Interviewer: The target is the bacterial Small basic protein: MGRNKKLRKRVAGLEEQITLHRAKIAHERMESAPDRQLLRKWAKDITVWEKQIARLKAKLPGKGEKK

The starting nanobody, numbered sequentially along its chain, is: EVQLVESGGGLVQAGDSLRLSCTASGRTSDIYAMAWFRQAPGKEREFVSVIYLRYGSTDYADSVRGRFSISADSAKNTVYLQMNSLKPEDTAVYYCAVKSRGGSGGYSDESSYAHWGQGTQVTVSS

Computed backbone of the complex, before any changes:
Amino acid sequence: MGRNKKLRKRVAGLEEQITLHRAKIAHERMESAPDRQLLRKWAKDITVWEKQIARLKAKLPGKGEKK
Amino acid sequence: EVQLVESGGGLVQAGDSLRLSCTASGRTSDIYAMAWFRQAPGKEREFVSVIYLRYGSTDYADSVRGRFSISADSAKNTVYLQMNSLKPEDTAVYYCAVKSRGGSGGYSDESSYAHWGQGTQVTVSS
Repeated sequence: MGRNKKLRKRVAGLEEQITLHRAKIAHERMESAPDRQLLRKWAKDITVWEKQIARLKAKLPGKGEKK
Repeated sequence: EVQLVESGGGLVQAGDSLRLSCTASGRTSDIYAMAWFRQAPGKEREFVSVIYLRYGSTDYADSVRGRFSISADSAKNTVYLQMNSLKPEDTAVYYCAVKSRGGSGGYSDESSYAHWGQGTQVTVSS
């Protein structure tokens, strides 16, 4: 598996984790008494993963542009 | 009413591992999260770790992050705390606690927890 393909796979995995967290956040926010510390923890997780995705994408040719 | 029974405490040497267990019985259907707290002699009780049973989410106090691991067996209504690389400063009575939905405060705040076990002593000698 080439390096660019490995990097794209890592990015996709992190994007999946972000999607799962956003679903948990949406569900918890619908509750009458949402757990605010848990929501803050999940938001921090997403921020950490978004920064990691940005670092990995910087190693790829072109910023999402087709070639 | 929920009853909590901790087990697995003991005397170990620095660097050793222990696994604590906490089993819930009674009205367990309202349990939203289970947590471990600890209290060293002369100190305030402090948050160690939490697990949210339906979400599977966990968190840890910074002092134990990377060394301790919380897990649950929902079929047994049991939570575990795997404690690795134990240090003398981990010496404390460890308490299991449960929180239902709708409590005030956050998961690291002991006032958010309605039911507590009696505690199990962990002693780590150098």

Designer: Every structure and outcome here is computed, and none comes from a binding measurement.

Interviewer: What does G102S, in the binder's CDR3, do?

Designer: It is predicted to boost binding and becomes the current lead. The glycine only grazes target A33, and the serine has no lasting partner. Elsewhere, binder R54 settles against target H27, while binder K99 loses its salt bridge to target D35. These contacts don't explain the gain.

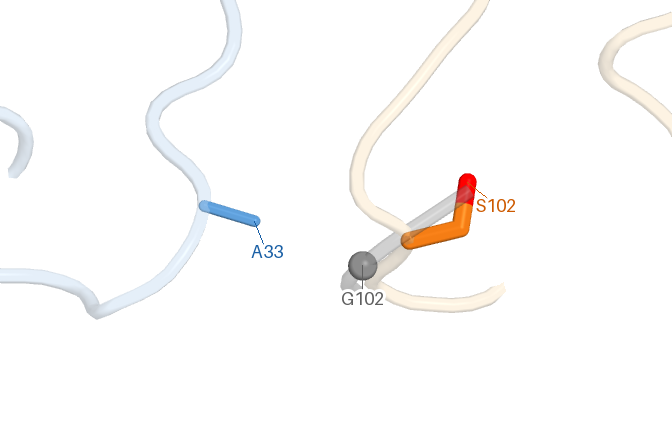
G102S near target A33, with the old side chain gray, the new one orange and target residues blue. Here and below, any dashes link polar atoms that lie close in one sampled model; only those that persist from model to model count as bonds in the text.

Interviewer: What about Y32K, in CDR1?

Designer: Predicted affinity rises, so this joins G102S in the current lead. The tyrosine hydrogen-bonds to target E28 and rests against D35, whereas lysine forms a salt bridge with E28. A positive charge probably suits this acidic patch. Binder Y55 also gains a hydrogen bond to the E28 backbone. At target D35, binder Y107 adds a backbone hydrogen bond and K99 makes contact, while Y52 stops pressing against it.

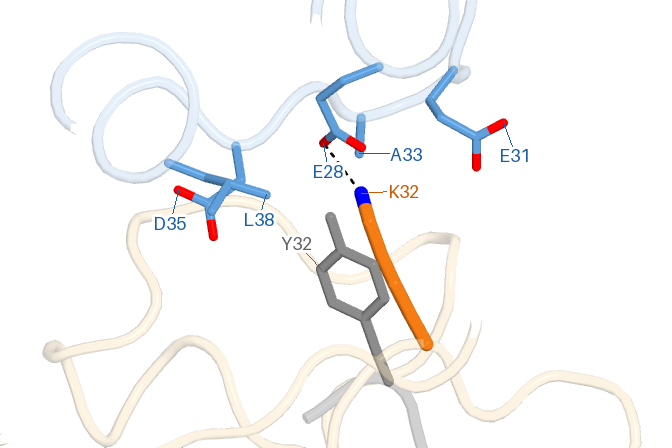
Y32K with target E28, E31, A33, D35 and L38.

Interviewer: And Y52H, in CDR2?

Designer: The variant is far less likely to bind, by the model, so the current lead stays. The tyrosine hydrogen-bonds to target D35 and lies against L38. The shorter histidine may fall short of D35, but the model cannot place this binder reliably, so that is a guess.

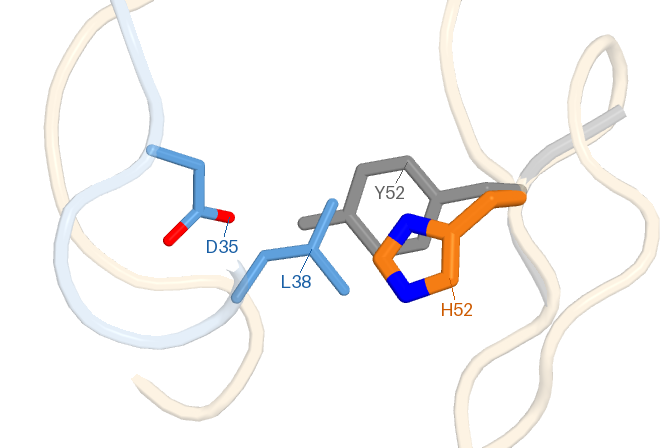
Y52H, overlaid on the earlier design's pose, with target D35 and L38.

Interviewer: How does S104P fare in CDR3?

Designer: Predicted binding is essentially unchanged, and serine stays. Both residues merely brush target A33, so there seems little to gain or lose.

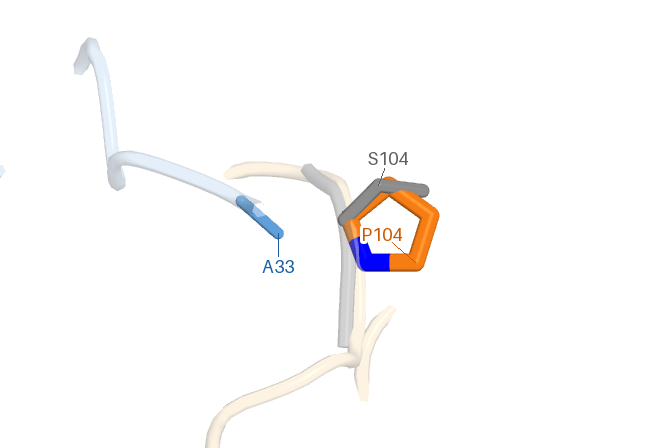
S104P beside target A33.

Interviewer: And S112A, further along that loop?

Designer: Predicted affinity holds about level, and the mutation isn't kept. Neither residue engages the target consistently, which probably makes the hydroxyl dispensable.

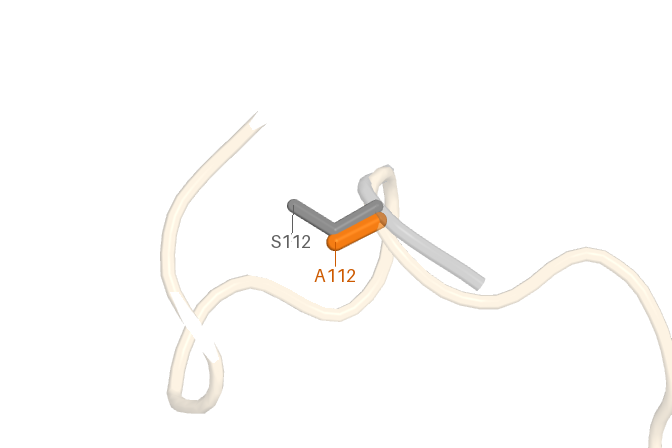
S112A, with no target residue close enough to be drawn.

Interviewer: The next step pairs Y55H in CDR2 with R101K in CDR3. What happens?

Designer: Together they are predicted to diminish binding, and both are dropped. Binder Y55 nestles against target K24, H27, E28, L38 and W42, hydrogen-bonding to H27 and to both the side chain and backbone of E28. Histidine keeps only the packing with K24 and W42. Binder R101 has a salt bridge to target E31, while lysine just skims A33. Either loss could matter, and this step can't separate them.

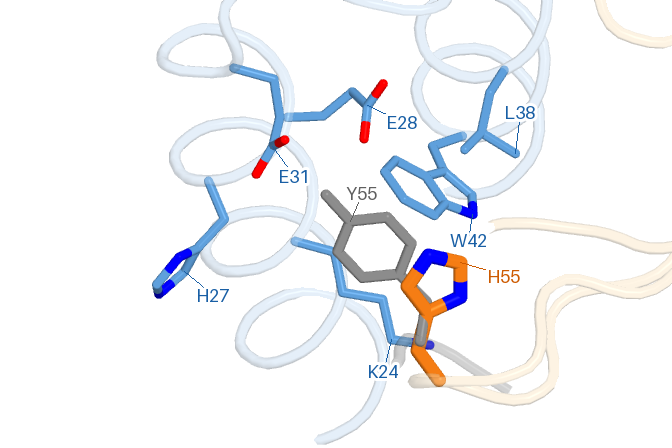
Y55H with target K24, H27, E28, E31, L38 and W42.

Interviewer: What comes of Y107P, in CDR3?

Designer: Predicted affinity falls sharply, so tyrosine stays. It lies against target Q37 and L38, with backbone hydrogen bonds to D35 and Q37. The proline variant has no dependable modelled placement. Proline removes the aromatic ring and constrains the backbone, and either could upset this arrangement.

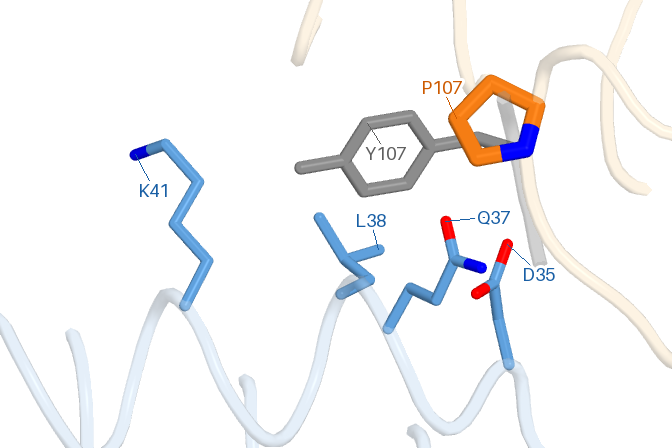
Y107P with target D35, Q37, L38 and K41.

Interviewer: And G106K, next door?

Designer: Predicted binding is reduced, and glycine remains. It sits at the fringe of target D35 and Q37. Lysine gains contact with Q37, but binder Y107 loses its backbone hydrogen bond to D35, K99 loses contact with D35, and Y55 loses its bond to the E28 backbone. A long side chain may nudge the loop out of position.

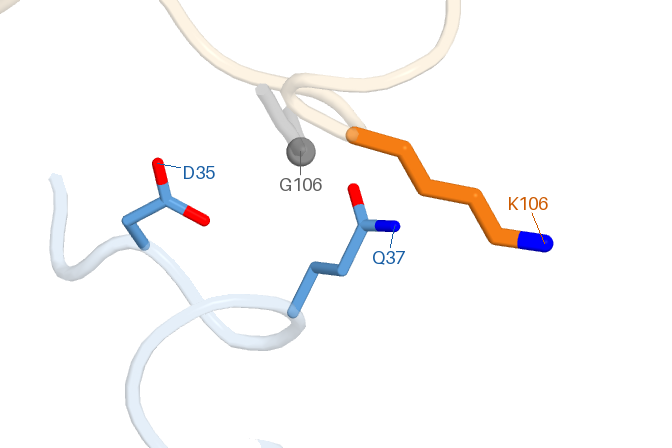
G106K with target D35 and Q37.

Interviewer: What does Y107M do?

Designer: It is less likely to bind, by the model, and isn't kept. Methionine preserves the backbone hydrogen bonds to target D35 and Q37 and the packing with Q37 and L38, so the contacts don't account for the drop. Perhaps a flexible chain fits less snugly than a flat ring.

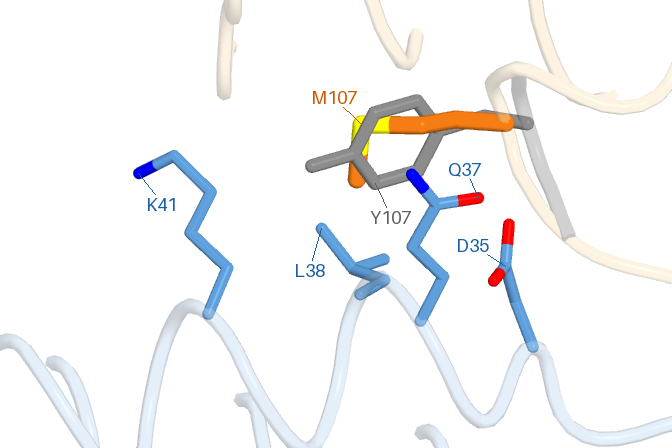
Y107M with target D35, Q37, L38 and K41.

Interviewer: How about Y55N?

Designer: This mutation is predicted to diminish binding, leaving the current lead in place. Of tyrosine's broad network, asparagine retains only contact with target W42. Like histidine, it seems too short to span the surface and reach target H27 and E28 with hydrogen bonds.

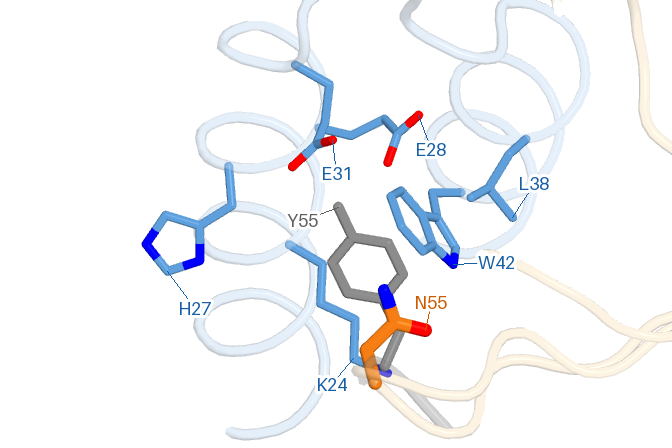
Y55N with target K24, H27, E28, E31, L38 and W42.

Interviewer: And Y107N?

Designer: Predicted binding is greatly reduced, so it is set aside. The model finds no convincing arrangement to replace tyrosine's hold on target D35, Q37 and L38. Since methionine does less harm, nonpolar bulk beside L38 probably matters.

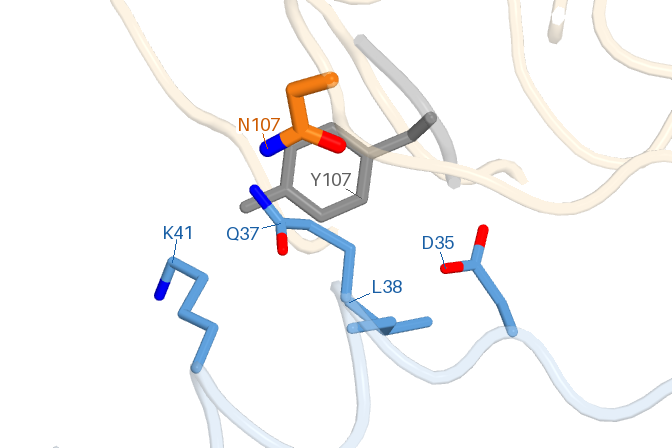
Y107N with target D35, Q37, L38 and K41.

Interviewer: What happens with D59N, in CDR2?

Designer: Predicted affinity falls steeply, and aspartate stays. It rests against target K41, which asparagine hardly reaches. A new hydrogen bond from binder S57 to target K24 doesn't compensate. The two side chains are similar in size, so the negative charge near K41 probably matters, even without a modelled salt bridge.

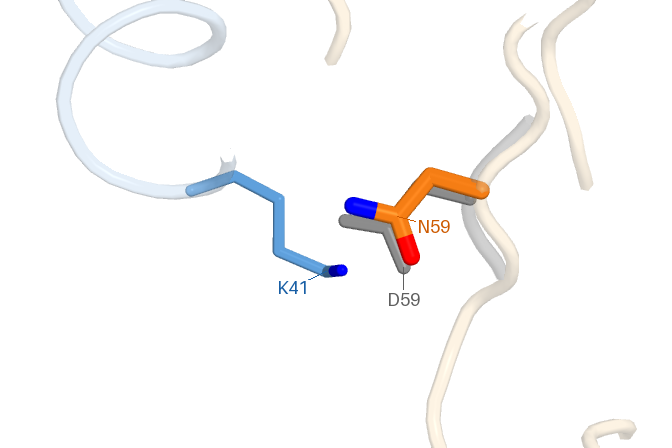
D59N beside target K41.

Interviewer: And K32W, back in CDR1?

Designer: This variant is much less likely to bind, by the model, so lysine remains. Tryptophan trades the salt bridge with target E28 for a hydrogen bond to D35. Binder R101 gains packing with target E31, but binder R54 loses a hydrogen bond to H27, Y55 its bond to the E28 backbone, and K99 its contact with D35. As with tyrosine, a neutral ring seems a poorer match here than a positive charge.

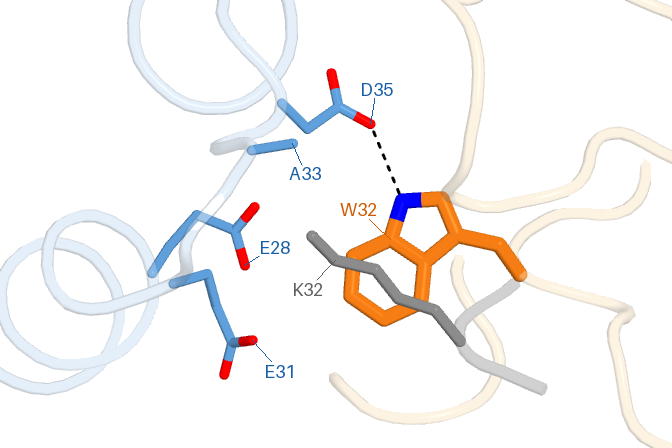
K32W with target E28, E31, A33 and D35.

Interviewer: What about Y52H together with S57D, both in CDR2?

Designer: Predicted binding is improved, and both enter the current lead. Binder D57 keeps serine's hydrogen bond and packing with target W42 and adds a salt bridge to K24. Binder H52 still touches target L38 but lacks tyrosine's hydrogen bond to D35. Meanwhile, binder K99 turns its contact with D35 into a salt bridge, and Y107 now leans on D35 too.

Y52H alone does badly in the same background, so S57D makes the difference, plausibly through its new charge pair. Without S57D alone, we can't tell whether the histidine helps or is just tolerated.

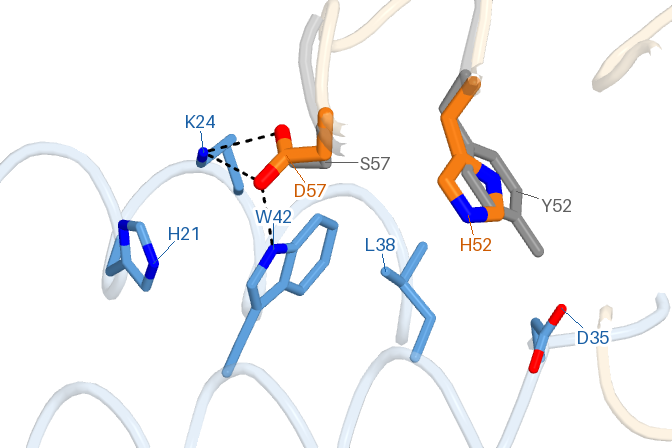
S57D and Y52H with target H21, K24, D35, L38 and W42.

Interviewer: How does K99H, in CDR3, turn out?

Designer: It is predicted to diminish binding severely and is not adopted. Lysine's salt bridge reaches target D35, whereas the histidine variant can't be positioned with any certainty. Being shorter and mostly uncharged, histidine is probably a poor partner for that aspartate.

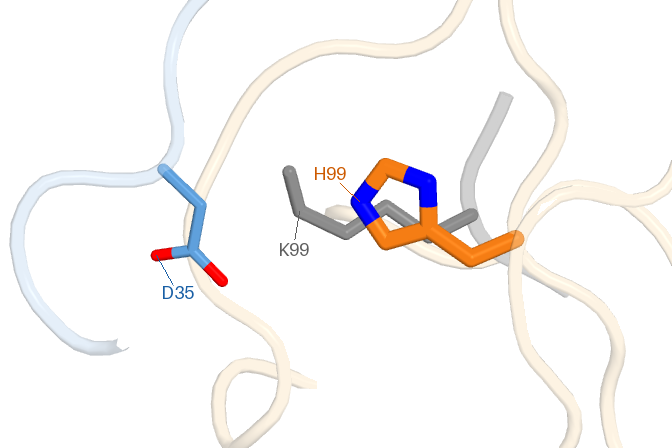
K99H beside target D35.

Interviewer: And Y107E?

Designer: Predicted affinity falls a long way, so tyrosine stays, lying against target D35, Q37 and L38. No trustworthy complex emerges with glutamate. Like asparagine, it offers little nonpolar surface, and its charge may also repel D35.

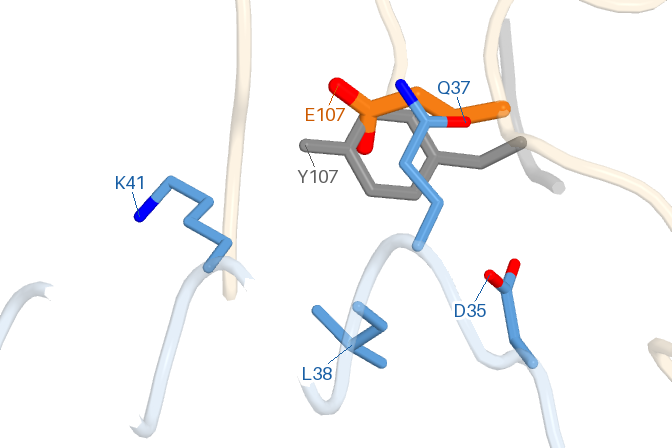
Y107E, overlaid on the earlier design's pose, with target D35, Q37, L38 and K41.

Interviewer: Which design comes out best overall?

Designer: The one carrying Y32K, Y52H, S57D and G102S. It is far more likely to bind than the start, by the model, though confidence in its interface is only moderate.

Its sequence is: EVQLVESGGGLVQAGDSLRLSCTASGRTSDIKAMAWFRQAPGKEREFVSVIHLRYGDTDYADSVRGRFSISADSAKNTVYLQMNSLKPEDTAVYYCAVKSRSGSGGYSDESSYAHWGQGTQVTVSS

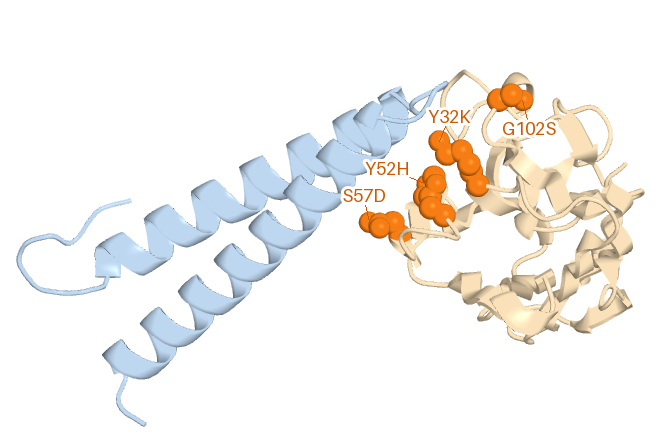
The final complex, with the target pale blue, the binder pale orange and side chains that differ from the start as orange spheres.

Interviewer: So what does this target want from a binder?

Designer: The predictions favor two tyrosines, with complementary charges around them. Binder Y55 spans target K24, H27, E28, L38 and W42, while binder Y107 covers D35, Q37 and L38. Binder K32 and K99 meet the acidic E28 and D35, and binder D57 and D59 face the basic K24 and K41. In support, binder R54 hydrogen-bonds to target H27 and S108 to Q37.

The predictions argue against shrinking either tyrosine, especially to proline or a polar residue at binder position 107, and against neutralizing positions 32, 59 or 99. They prefer glycine to lysine at 106, and accept histidine at 52 only alongside D57. Serine is favored over glycine at 102 for unclear reasons, while the mutations tried at 104 and 112 make little predicted difference.